Editing a nanobody against a putative phage phosphohydrolase

The target is a putative metal-dependent phosphohydrolase from an unclassified Caudoviricetes phage, possibly just one domain of the protein.

Target sequence: MTQHYPLFWKWAHRFLSINNGQELYLLYTEPHRFYHNIDHIERLLGLMEEHVTNVDGRVLDILAAAILFHDAAYYINSKHNEELSAAYGAGKLRNQFNSSELNLLERIILATKSHTHSKWDHYLSLPMKAMLDFDLWDIGSDWNTFYQNTVKIRAEFGNVPTEEFARGRRAFFQTLLDSPRIFREFTDREEQARANLVREYDLLASDTFRKDLDTAAFQLRVSPK

Starting nanobody, numbered sequentially rather than by an antibody scheme: QVQLVESGGGLVQAGGSLRLSCAASGSISSFNDIGWYRQAPGKQRELVAVILNDGKRPYADSVEGRSTISSDNAKNTVYLQLSSLKPEDTAVYYCNAAVVYGGGGGIGDDYWGQGTQVTVSS

All structures and outcomes here are computed predictions, and none has been checked in the lab.

The first mutant changed the nanobody's Lys56 to Ala, and predicted affinity fell. This CDR2 lysine had rested against the target's Tyr75, and without it the complex could not be modelled reliably. A lysine's long carbon chain can cover an aromatic ring in a way that alanine probably could not. The starting sequence remained the working design.

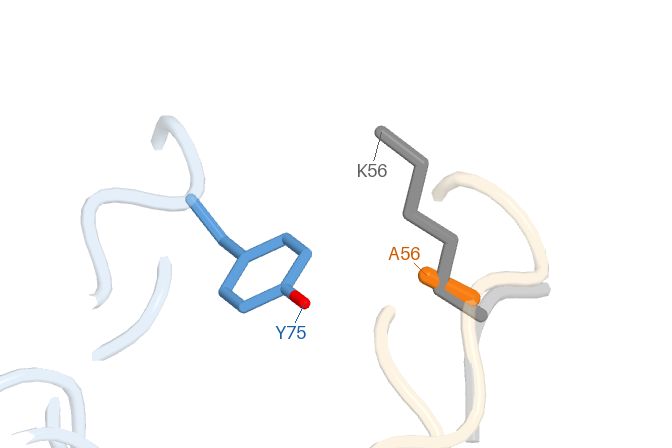
Lys56 to Ala beside Tyr75, with the old side chain in gray, the new one in orange and target residues in blue. Throughout, dashed lines are the polar contacts of just the one model drawn; some don't hold up in repeat predictions, and the text doesn't count them.

Changing Asp33 to Ile in CDR1 made a far poorer predicted binder. The aspartate had hydrogen bonded to the target's Ser78 and to the backbone of Lys79. Isoleucine's side chain cannot form such bonds, which likely explains the loss, although the mutant gave no dependable structure to inspect.

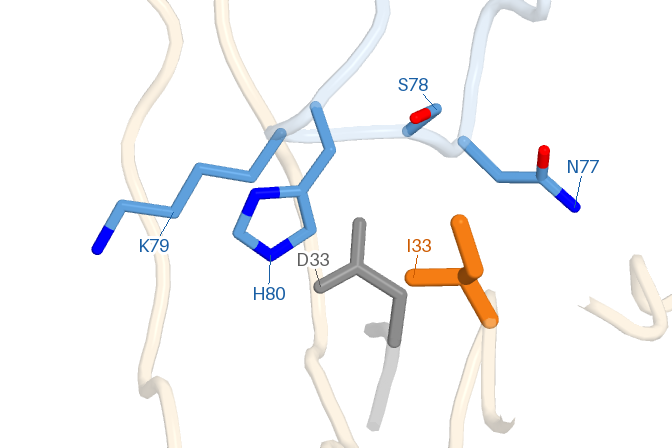
Asp33 to Ile, with the target's Asn77, Ser78, Lys79 and His80.

With Ile107 to Leu in CDR3, computed binding went up. Isoleucine had lain against Ala171 and Phe172 on a target helix, and leucine kept both while also reaching Thr175. Leucine branches farther from the backbone, which may suit this largely nonpolar patch. Elsewhere, the binder's Asp110 gained a salt bridge to the target's Lys79, while its Gly106 lost a backbone hydrogen bond to that lysine and its Asn32 came away from the target's Asn77. This mutant became the working design.

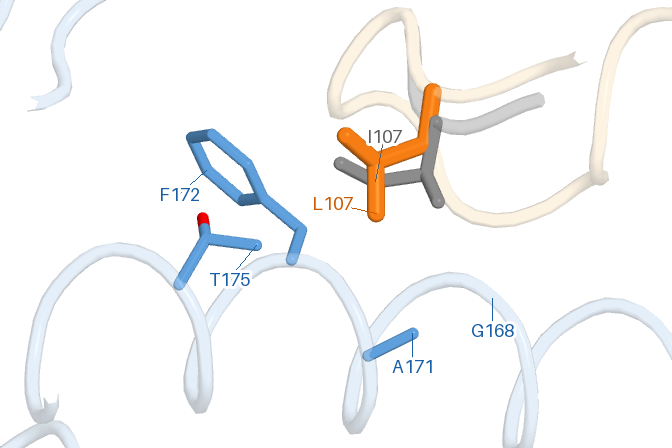
Ile107 to Leu, with the target's Gly168, Ala171, Phe172 and Thr175.

Val99 to Ile, also in CDR3, left predicted affinity about where it was. Both side chains only grazed the target's Lys79, so the extra carbon apparently had little to do. The edit was set aside.

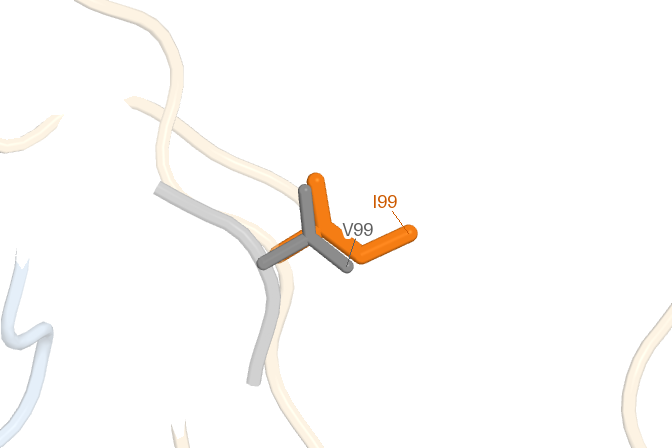
Val99 to Ile, with no target residue near enough to draw.

The modelled interaction got stronger when Arg57 in CDR2 was changed to Thr. Neither residue held a lasting contact with the target, so direct contacts do not explain the gain. The binder's Asn32 did settle back against the target's Asn77, which might reflect an indirect effect. Thr57 joined Leu107 in the working design.

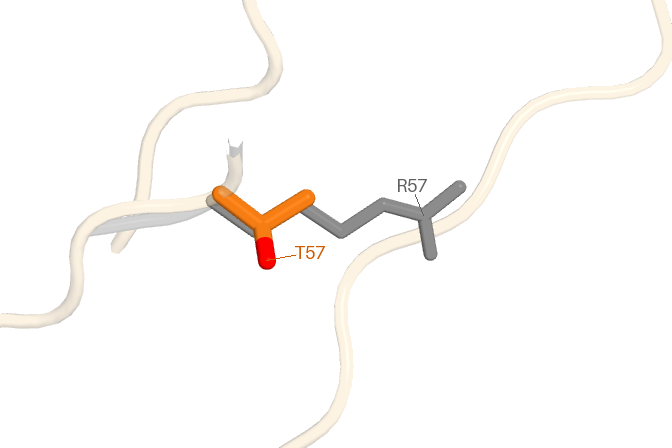
Arg57 to Thr, with no target residue within drawing range.

Gly104 to Ser in CDR3 sent computed binding down. The glycine had brushed the target's Ile153, Phe157 and Phe165, whereas the serine sat against Gly168, and the binder's Gly103 gained a backbone-to-backbone hydrogen bond with the target's Arg169. New contacts were evidently not enough. Perhaps the loop needed glycine's flexibility, or a hydroxyl was unwelcome in these greasy surroundings. Gly104 stayed.

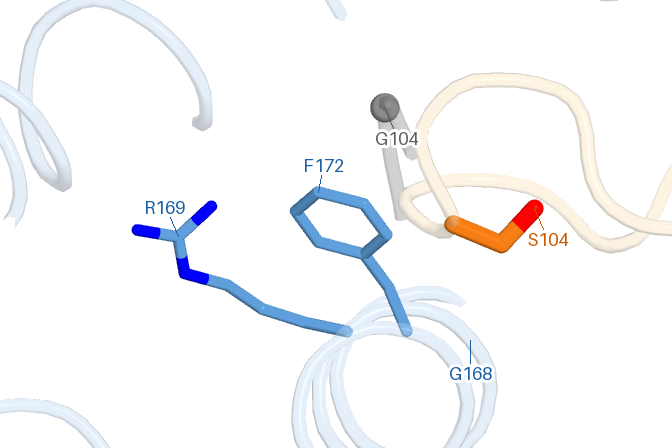
Gly104 to Ser with the target's Gly168, Arg169 and Phe172, the old binder laid onto the new pose.

The next mutant combined Pro58 to Leu, Val99 to Ile and Asp110 to Glu, and it was a better predicted binder. In CDR2, Leu58 touched the target's Tyr75 and Leu84, as proline had. In CDR3, Ile99 made no persistent contact. Asp110 had by then been only skimming the target's Lys79, but the longer glutamate lay along that lysine and formed a salt bridge with it. The binder's Gly106 also recovered its backbone hydrogen bond to Lys79. The added reach of the acid is a plausible explanation, though this mutant could not separate the three edits. All three entered the working design.

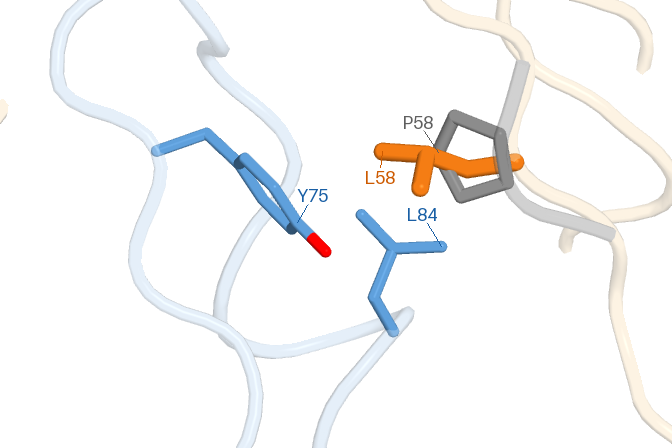
Pro58 to Leu, with the target's Tyr75 and Leu84.

Predicted affinity fell with Gly105 to Tyr. Where the CDR3 glycine had only grazed the target's Phe172, the tyrosine pressed against both Phe172 and His115. The binder's Val50 gained contact with the target's His80, but its Asn32 lost Asn77, and its Gly103 switched to a backbone-to-backbone hydrogen bond with Arg169. Fitting in a large ring may have shifted the binder at a cost greater than the benefit, and the edit was dropped.

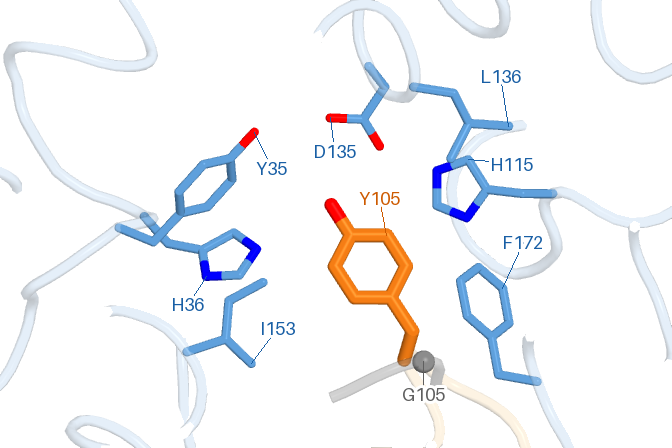
Gly105 to Tyr among target residues including His115, Ile153 and Phe172.

Changing Asn96 to Gly, at the base of CDR3, made the modelled interaction much weaker. Asparagine had hydrogen bonded to the target's His80, and glycine offered no replacement. The binder's Asp33 also lost its close fit against the target's Ser78, and its Leu47 lost contact with Glu83. That spread suggests the asparagine helped seat the surrounding interface.

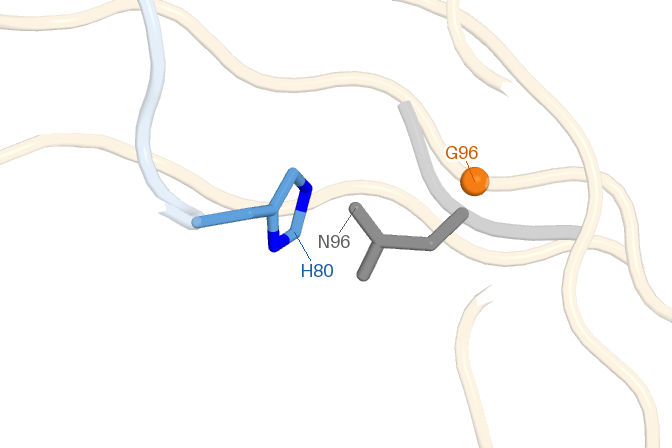
Asn96 to Gly, with the target's His80.

Gly106 to Leu brought a large drop in computed binding. This CDR3 glycine had hydrogen bonded through its backbone to the target's Lys79, and the mutant could not be placed on the target with any certainty. Leucine has the same backbone groups, so the likelier problem was its bulk, or its inability to adopt a bend that glycine allows.

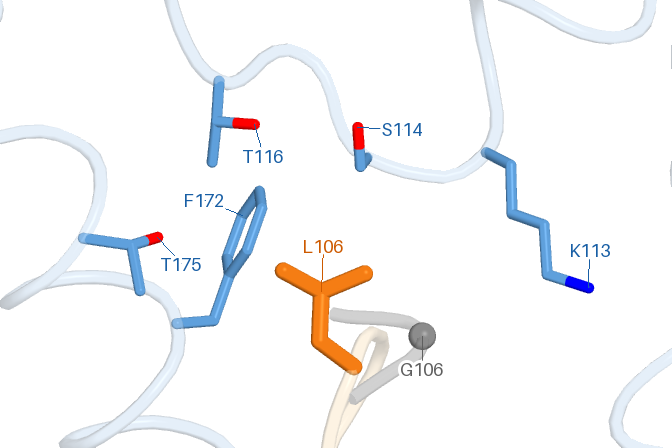
Gly106 to Leu, with the target's Lys113, Ser114, Thr116, Phe172 and Thr175.

Asp33 to Gly gave a poorer predicted binder. In the working design, the aspartate hydrogen bonded to the target's Ser78, His80 and Lys79 backbone, while glycine managed only a faint contact with Asn77. Together with the isoleucine result, this suggested that the polar group itself mattered, since removing it hurt even with no bulk added.

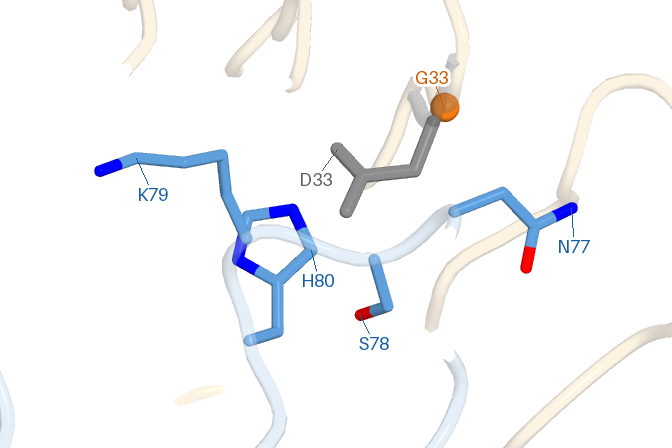
Asp33 to Gly, with the target's Asn77, Ser78, Lys79 and His80.

When Ala98 in CDR3 was changed to Glu, predicted affinity fell sharply. The alanine had sat against the target's Lys79, and the mutant yielded no trustworthy arrangement of the complex. An acid beside a lysine can look attractive, but this spot was probably too tight for a long, charged side chain. Ala98 was retained.

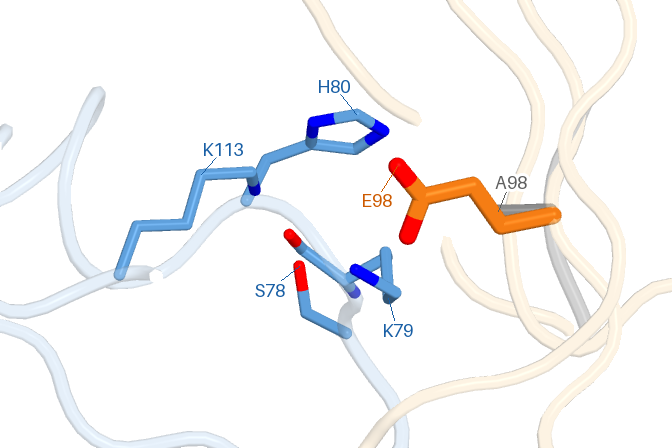
Ala98 to Glu laid onto the earlier design's pose, with the target's Ser78, Lys79, His80 and Lys113.

Computed binding went down with Asp33 to Glu. Glutamate kept the hydrogen bonds to the target's Ser78, His80 and Lys79 backbone and fitted more closely against His80, which also gained a hydrogen bond from the binder's Glu110. The contacts therefore do not account for the decline. One reading of all three substitutions is that the site needed both the acid and aspartate's short length, so Asp33 stayed.

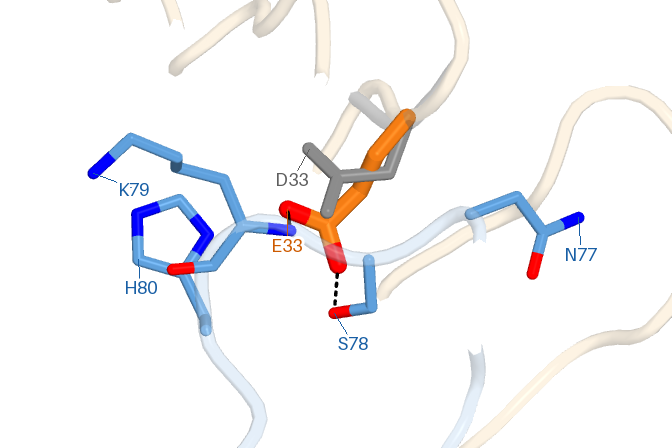
Asp33 to Glu, with the target's Asn77, Ser78, Lys79 and His80.

Another mutant joined Gly102 to Tyr, Gly104 to Asn and Gly108 to His in CDR3, and its modelled interaction was far weaker. Gly102 had lightly touched target residues including Phe157, Val160 and Arg169. Gly104 had brushed Ile153, Phe157 and Phe165, and Gly108 had skimmed Lys79. No convincing bound structure emerged. Crowding or lost flexibility could be responsible, but no single edit can be blamed, and none was kept.

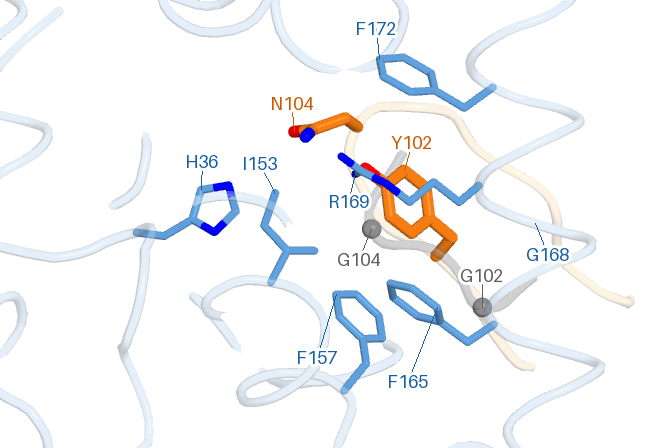
Gly102 to Tyr and Gly104 to Asn among target residues including Ile153, Phe157, Phe165 and Arg169.

Changing Leu58 back to Pro made essentially no difference to predicted affinity. Either residue covered the target's Tyr75 and Leu84, and the working design kept leucine. Since Val99 to Ile had also been neutral alone, Asp110 to Glu was the likeliest source of the earlier combined gain, though it was never tried by itself.

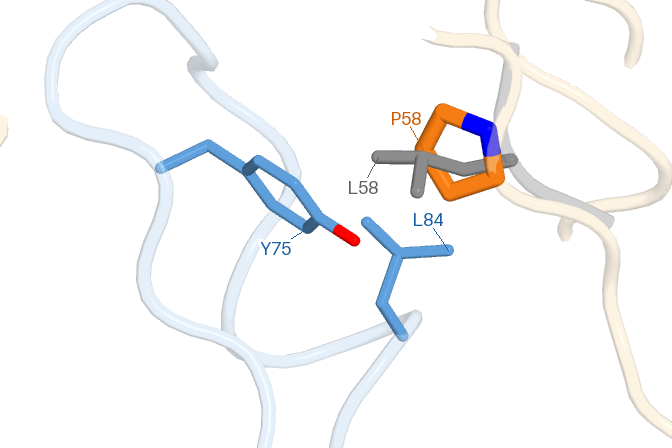
Leu58 to Pro, with the target's Tyr75 and Leu84.

The best design overall carried Arg57 to Thr, Pro58 to Leu, Val99 to Ile, Ile107 to Leu and Asp110 to Glu. It was a far better predicted binder than the start, with a confidently modelled interface.

Final sequence: QVQLVESGGGLVQAGGSLRLSCAASGSISSFNDIGWYRQAPGKQRELVAVILNDGKTLYADSVEGRSTISSDNAKNTVYLQLSSLKPEDTAVYYCNAAIVYGGGGGLGDEYWGQGTQVTVSS

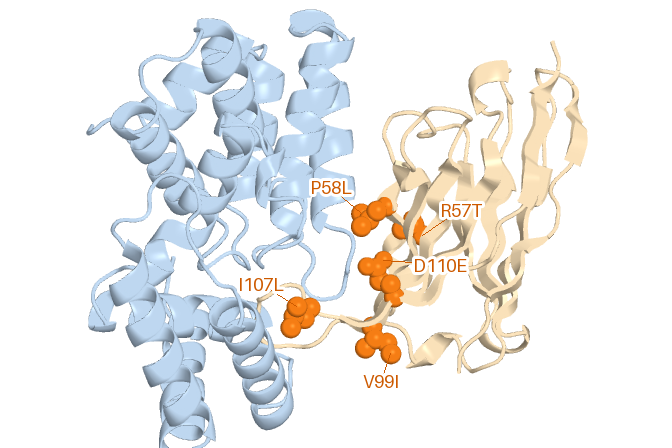
The whole final complex, with the target in pale blue, the binder in pale orange and side chains that differ from the start as orange spheres.

For this target, the predictions favor a precise polar fit to its loop from Tyr75 to His80. On the binder, that means aspartate at 33 for Ser78, His80 and the Lys79 backbone, asparagine at 96 for His80, and a small alanine at 98 beside Lys79, probably helped by a glutamate at 110 that reaches the lysine's charge. The binder's Asn32, Tyr37, Asn53 and Val100 also met this loop but were never varied.

Around that core, the predictions favor lysine at binder position 56 against the target's Tyr75, leucine or proline at 58 against Tyr75 and Leu84, and leucine at 107 on Ala171, Phe172 and Thr175. Threonine did better than arginine at 57, for unclear reasons. The things to avoid are replacing Asp33, even with glutamate, trimming Lys56 or Asn96, putting a long acid at 98, and adding side chains to the CDR3 glycines at 104 to 106, even where they seem to offer more contact.